# Designing a nanobody against a Clostridium perfringens C40 peptidase

The target is a C40 family peptidase from Clostridium perfringens, possibly a single domain of the full protein. The binding site spans several strands and neighboring loops, with a mix of hydrophobic and charged side chains.

Target sequence: SSVTTWSLLELGRAVPPSEMKRGDLLFFDTAGRNGHVGIWLGDGKFLNDSSSKGVSIGDLNSPYWKSNFNGNVRRIIE

Starting nanobody: DVQLVESGGGLVQPGGSLRLSCAASESILRSDIMAWYRQGPGEQRELVAVITALSITFYADSVKGRFTISRDNAKNMVYLLMSNLRPEDTAVYYCNRVDAEPWGQGTQVTVSS

The two are predicted to dock like this:
């Protein structure tokens, strides 16, 4: 998952975190700068590919994800 | 009132293959994030595979390399191709938008010799 994240940063348009909607890409610094990507679901939830389980739903309000979210959000589908 | 109808389940030997289908009654599912879940006997429903509107896919570690999710937006269909099936894959499989309700009836997959 981490290998392809820089190319995903070039897709779509940048979106402020306050305007995130279901389907937007969120970037995290957990495996280096922008090394991890999730997909926003709303209500604090996002999809991601975790190293321990594979696909799972994360909580952006948890301390771990909150501290690693870098504020980069991309919208691919308008 | 989106109706999701799962089909394609059945009894299969270990190592076998099945293709599950999910028919949607409305085209709005073409733009949403779709998933297959499964629920084994006495277990909680678990997320198995996800496909985004752009066909980016994610899988549970337990099925990576064996299962493939796909979608056909023209037909309002989502599929799960299951290969190299194992007894622990025995479950009722459900299709839905990620993190959404309600659930359909599901389709039973039983892997047994």
């Amino acid at each position: 998952s981490s290998v392809t994240t820089w190319s995903l940063l070039e897709l779509g348009r940048a979106v402020p975190p306050s305007e995130m909607k279901r389907g937007d890409l969120l970037f995290f610094d957990t495996a280096g700068r922008n090394g991890h990507v999730g997909i926003w679901l709303g209500d604090g939830k996002f999809l991601n590919d975790s190293s321990s389980k594979g696909v799972s739903i994360g909580d952006l309000n948890s301390p771990y994800w909150k501290s690693n979210f870098n504020g980069n959000v991309r919208r691919i589908i308008e | 009132d989106v109706q999701l109808v799962e089909s394609g389940g059945g009894l299969v030997q270990p190592g076998g293959s099945l293709r599950l289908s999910c028919a949607a009654s409305e085209s709005i599912l073409r733009s949403d994030i779709m998933a297959w879940y499964r629920q084994g006997p006495g277990e909680q429903r678990e997320l198995v595979a996800v496909i985004t509107a752009l066909s980016i896919t994610f899988y549970a570690d337990s099925v990576k390399g064996r299962f493939t999710i796909s979608r056909d937006n023209a037909k309002n269909m989502v599929y799960l191709l299951m290969s190299n099936l194992r007894p622990e894959d025995t479950a009722v499989y459900y299709c839905n938008r990620v993190d959404a309700e309600p659930w359909g009836q599901g389709t039973q997959v039983t892997v047994s010799s």

Residues are numbered sequentially along each chain, without an antibody numbering scheme. All structures and binding effects here are computed, and none has been tested experimentally.

In the starting model, the nanobody's CDR2 meets target I39, L47, V55, I76 and I77, while CDR3 reaches target L41 and L47. Binder D32, K64 and D99 form salt bridges with target R22, D49 and K45, respectively. Each design mutates the best design so far and is compared with it.

## Design 1

What happens with L54P/D99I, in CDR2 and CDR3?

The pair is predicted to weaken binding greatly, so the starting design stays. Binder L54 rests against target I76 and I77, whereas proline only grazes I77. Binder I99 reaches target L41, K45 and I57 but cannot keep aspartate's salt bridge to K45. Either loss could be responsible.

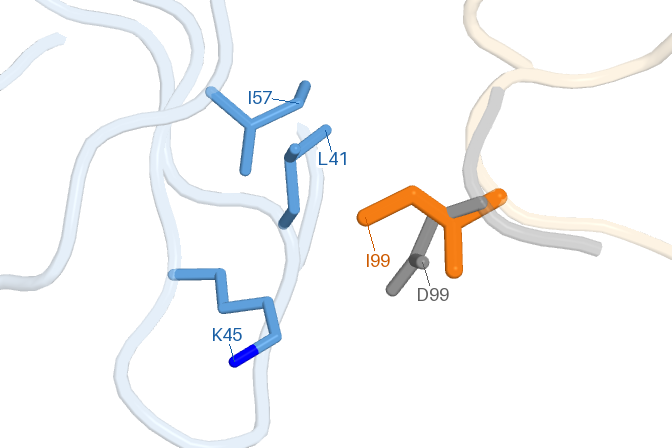
Binder D99I beside target L41, K45 and I57, with the old side chain gray, the new one orange and target residues blue. Throughout, dashed lines are the polar contacts of just the one model drawn; the text counts only contacts that most of the models share.

## Design 2

How does T52I/E101D, also in CDR2 and CDR3, compare?

Predicted binding is about the same, and neither mutation is kept. Binder T52 only brushes target I39, while isoleucine fits against G23, I39, I76 and I77. However, binder L54 loses target I76 and I77, which may cancel the gain. Binder position 101 makes no lasting contact either way.

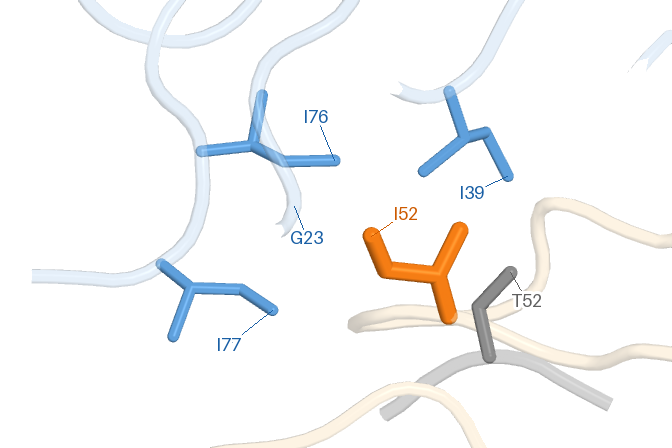
Binder T52I with target G23, I39, I76 and I77.

## Design 3

What follows from I33Y/Y59F, in CDR1 and CDR2?

This combination is computed to be highly unfavorable and is dropped. No reliable binding arrangement emerges. Originally, binder I33 lies lightly against the target around R22 and I39, and binder Y59 makes a backbone hydrogen bond with target V55. Tyrosine might crowd position 33, but the mutations cannot be judged separately.

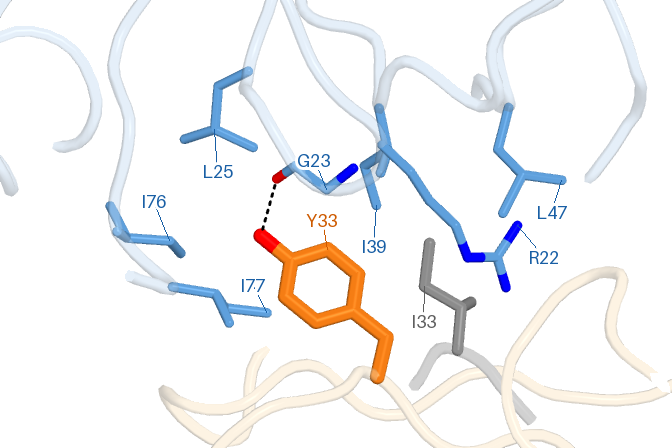
Binder I33Y with target R22, G23, L25, I39, L47, I76 and I77.

## Design 4

What does a negative charge in CDR1, I33D, do?

Binding is predicted to weaken sharply, so isoleucine stays. Aspartate replaces its light contacts with a salt bridge to target R22 and contact with L41, but binder D32 loses its own bridge to R22. The bridge merely moves, and placing a charge beside hydrophobic residues is probably costly.

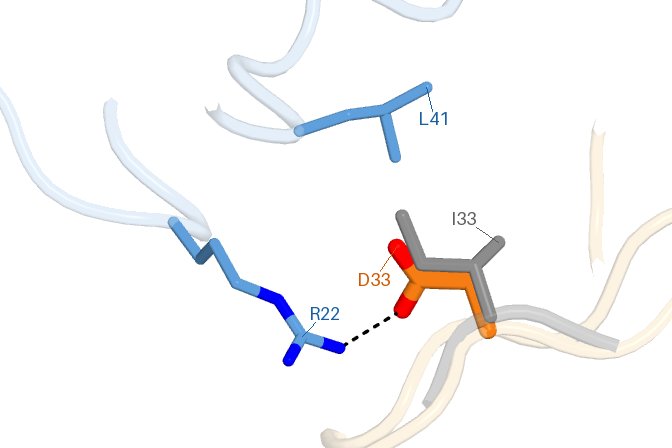
Binder I33D near target R22 and L41, with the old binder laid onto the new pose.

## Design 5

Does adding a hydroxyl in CDR2 through F58Y matter?

The computed effect is roughly neutral, and the mutation is left behind. Like phenylalanine, tyrosine lies against target D49 and V55, but it loses I39. The salt bridge from binder K64 to target D49 also disappears, while new contacts elsewhere may compensate.

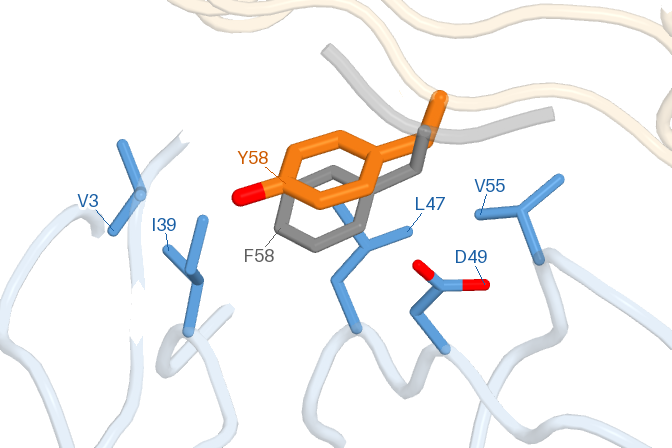
Binder F58Y with target V3, I39, L47, D49 and V55.

## Design 6

How does R30S/L54Y, in CDR1 and CDR2, fare?

The pair is predicted to strengthen binding, making this the best design so far. Binder Y54 keeps leucine's contacts with target I76 and I77, adds L25 and hydrogen-bonds to the G23 backbone. Binder position 30 has no steady partner before or after. Tyrosine offers the more visible explanation, but neither mutation is tested alone.

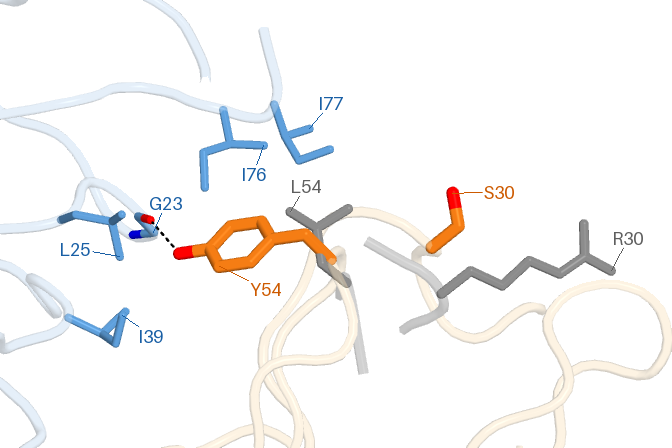
Binder L54Y and R30S, with target G23, L25, I39, I76 and I77.

## Design 7

What is the effect of a smaller CDR2 side chain, F58V?

It is computed to be unfavorable, so phenylalanine remains. Valine keeps target V55 and touches D49 but gives up I39, and binder Y54 loses its hydrogen bond to target G23. Valine may be too short to fill this space.

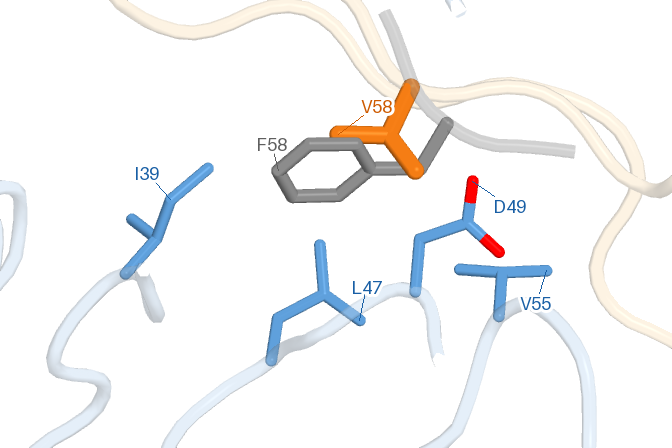
Binder F58V with target I39, L47, D49 and V55.

## Design 8

What happens when T52Y places a ring in CDR2?

T52Y is computed to be favorable and is carried forward. Threonine contacts only target I39, whereas tyrosine also covers G23, I76 and I77 and takes over the G23 backbone hydrogen bond from binder Y54. Binder A53 and Y54 now reach target I77 and L11, respectively. Filling this hydrophobic patch seems to outweigh losing the salt bridge between binder D32 and target R22.

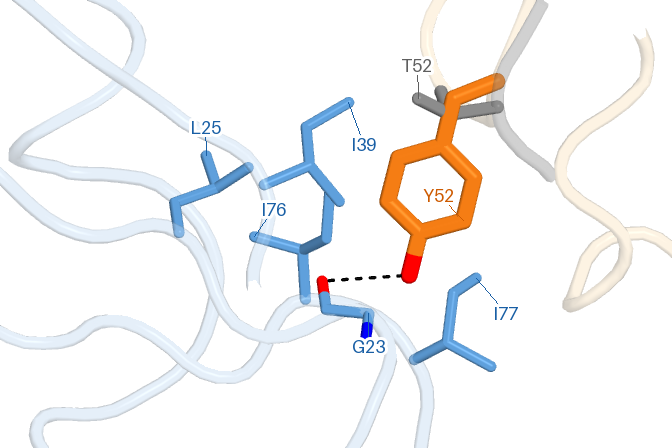
Binder T52Y with target G23, L25, I39, I76 and I77.

## Design 9

What comes of S30A/A53S, in CDR1 and CDR2?

Together they are predicted to weaken binding and are discarded. Binder position 30 skims target I77 either way, but S53 loses alanine's contact with I77, and binder Y54 lets go of target L11 and I76. Serine may suit this nonpolar surface poorly, although its effect is not isolated.

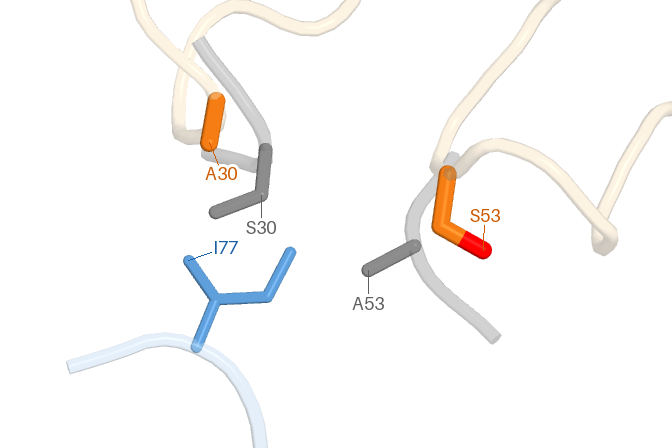
Binder A53S and S30A, with target I77.

## Design 10

How does the aliphatic replacement Y52I compare in CDR2?

The mutation is computed to be very unfavorable, and tyrosine stays. Isoleucine still meets target G23, I39, I76 and I77, but has no hydroxyl for the G23 backbone. Binder A53 and Y54 also lose target I77 and L11, respectively. As design 2 hints, hydrophobic contact alone appears insufficient here.

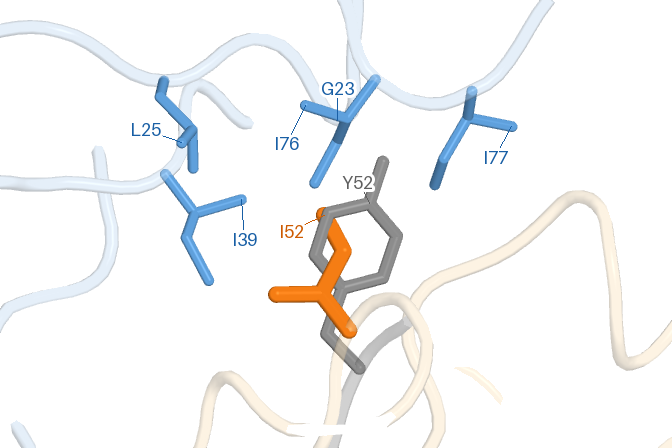
Binder Y52I with target G23, L25, I39, I76 and I77.

## Design 11

What does F58L, trading a CDR2 ring for a branched chain, do?

Leucine is predicted to strengthen binding and joins the best design so far. It retains target L47, N48 and V55 while releasing I39 and D49, and binder Y54 gains a hydrogen bond to the target I76 backbone. Leucine may reach farther than valine while letting CDR2 settle better than phenylalanine does.

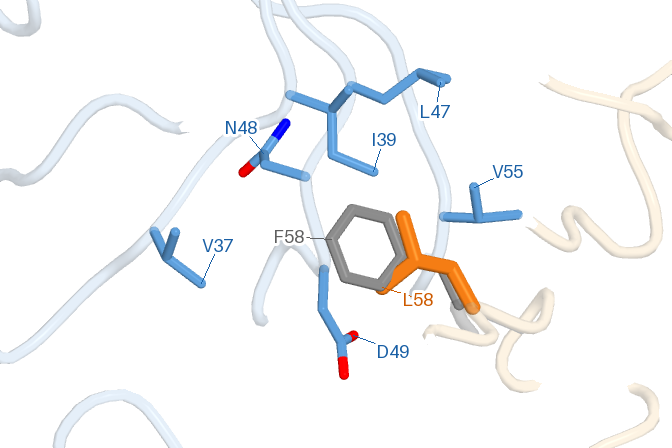
Binder F58L with target V37, I39, L47, N48, D49 and V55.

## Design 12

How does the interface respond to V50W in CDR2?

A large weakening of binding is predicted, so valine is retained. Valine sits against target L47 and V55, while tryptophan exchanges V55 for I39. The nanobody shifts, and its Y54 loses target L11 and I76, including the hydrogen bond. The ring is probably too bulky here.

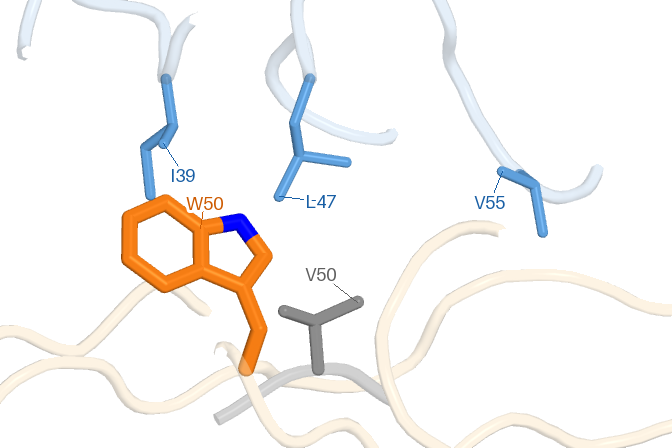
Binder V50W with target I39, L47 and V55.

## Design 13

Does removing a CDR2 methyl group through T57S make a difference?

The mutation is computed to be unfavorable and is set aside. Threonine's faint contact with target S1 vanishes, which hardly explains the result. Binder I56 and L58 also lose target L8 and L47, respectively, so branched threonine may help position its neighbors.

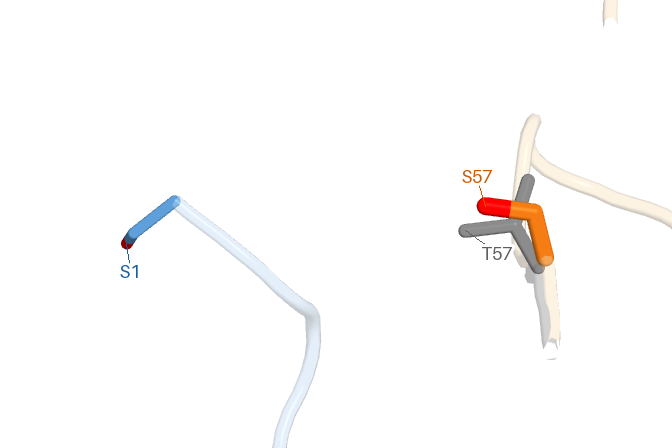
Binder T57S with target S1.

## Design 14

What results from Y59M in CDR2?

Methionine is predicted to weaken binding, so tyrosine stays. The backbone hydrogen bond to target V55 gives way to glancing contacts with D49 and V55. Binder D61 also loses its hydrogen bonds to the target K53 and G54 backbone. Tyrosine's side chain may hold this stretch in alignment.

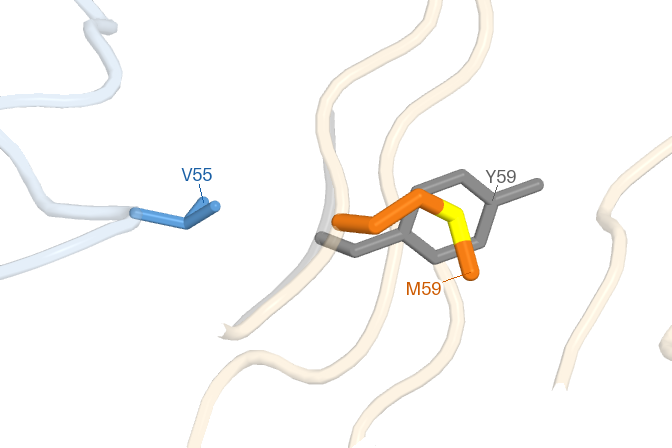
Binder Y59M with target V55.

## Design 15

What happens with a proline in CDR2, Y52P?

This mutation is computed to be strongly unfavorable and is not kept. Proline contacts only target I39, giving up G23, I76, I77 and the hydrogen bond. Binder Y54 picks up the bond to target G23 but loses L11 and its bond to I76. It apparently cannot replace the missing ring.

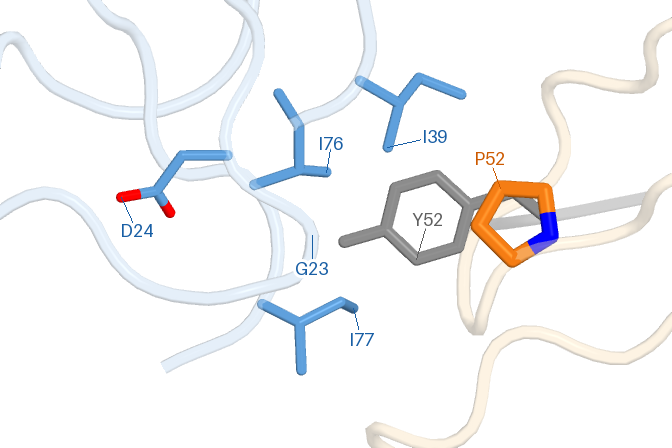
Binder Y52P with target G23, D24, I39, I76 and I77.

## Design 16

What does removing a CDR2 side chain with S55G do?

Predicted binding hardly changes, and serine remains. It has no consistent target partner, whereas the glycine backbone hydrogen-bonds to target S2. A bond near the target's chain end may be worth little, or added flexibility may offset it.

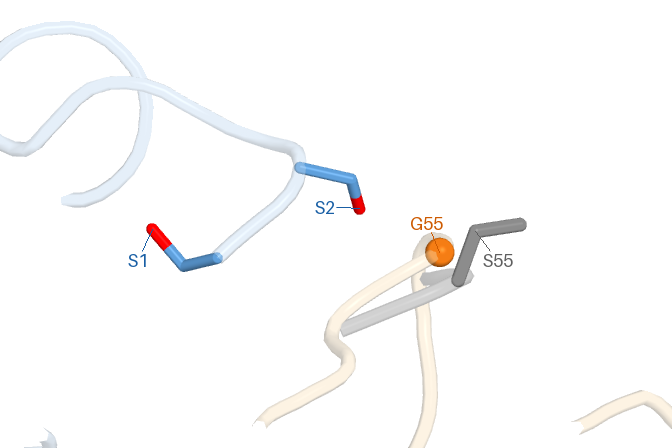
Binder S55G with target S1 and S2.

## Design 17

How does a hydrophobic residue in CDR1, S31L, fare?

The mutation is computed to be about neutral and is not adopted. Both side chains just brush target I77. Binder D32 regains its salt bridge to target R22, but binder R97 also approaches that arginine, so attraction and repulsion may balance.

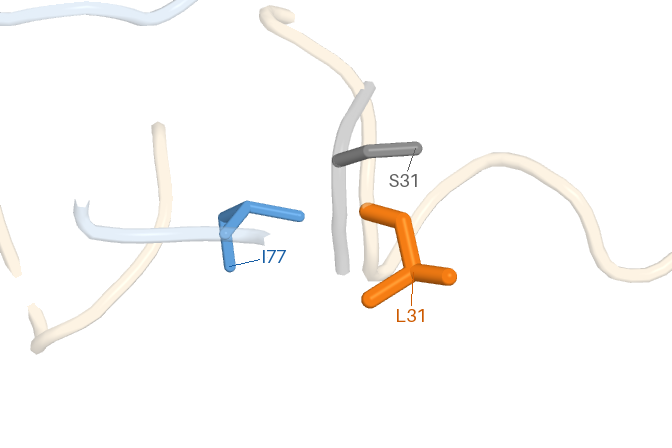
Binder S31L with target I77.

## Design 18

What is the effect of a longer polar side chain in CDR1, S30Q?

Binding is predicted to stay much the same, so serine is kept. Glutamine, like serine, makes only marginal contact with target I77, suggesting that the extra length finds no useful partner.

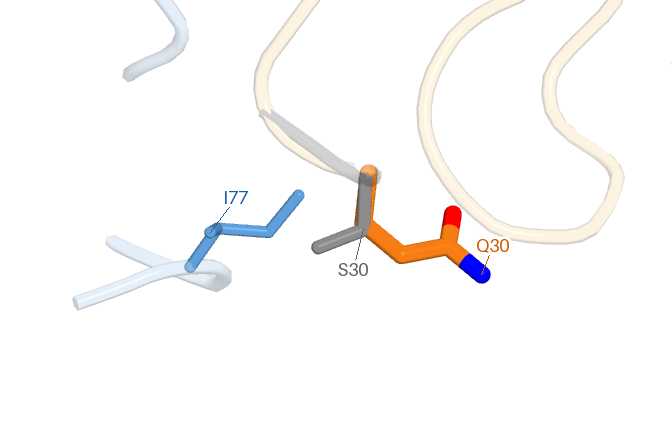
Binder S30Q with target I77.

## What this target wants from a binder

The best design overall is design 11, carrying R30S/T52Y/L54Y/F58L. It is predicted to bind far more strongly than the starting nanobody, with a confidently modeled interface.

Final sequence: DVQLVESGGGLVQPGGSLRLSCAASESILSSDIMAWYRQGPGEQRELVAVIYAYSITLYADSVKGRFTISRDNAKNMVYLLMSNLRPEDTAVYYCNRVDAEPWGQGTQVTVSS

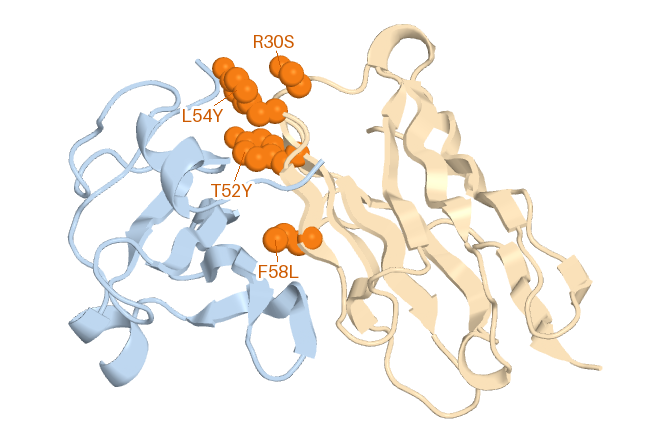
The final complex, with the target pale blue, the binder pale orange and side chains that differ from the start as orange spheres.

The predictions favor an interface carried mainly by CDR2. At binder position 52, they prefer tyrosine, which covers target I39, I76 and I77 while hydrogen-bonding to the G23 backbone. Binder A53 and Y54 extend this patch, though their individual contributions are not isolated. Beside target L47 and V55, the preference is for moderate hydrophobic side chains: valine at binder position 50 and leucine at 58.

The models also favor keeping binder T57 and Y59, with Y59 and D61 bonding to the target backbone from K53 to V55. Binder V98 retains target L41 and L47, while binder K64 and D99 keep salt bridges to target D49 and K45.

The predictions argue against aspartate at binder position 33, tryptophan at 50, isoleucine or proline in place of Y52, and valine at 58. The single mutations tried at binder positions 30, 31 and 55 make little computed difference.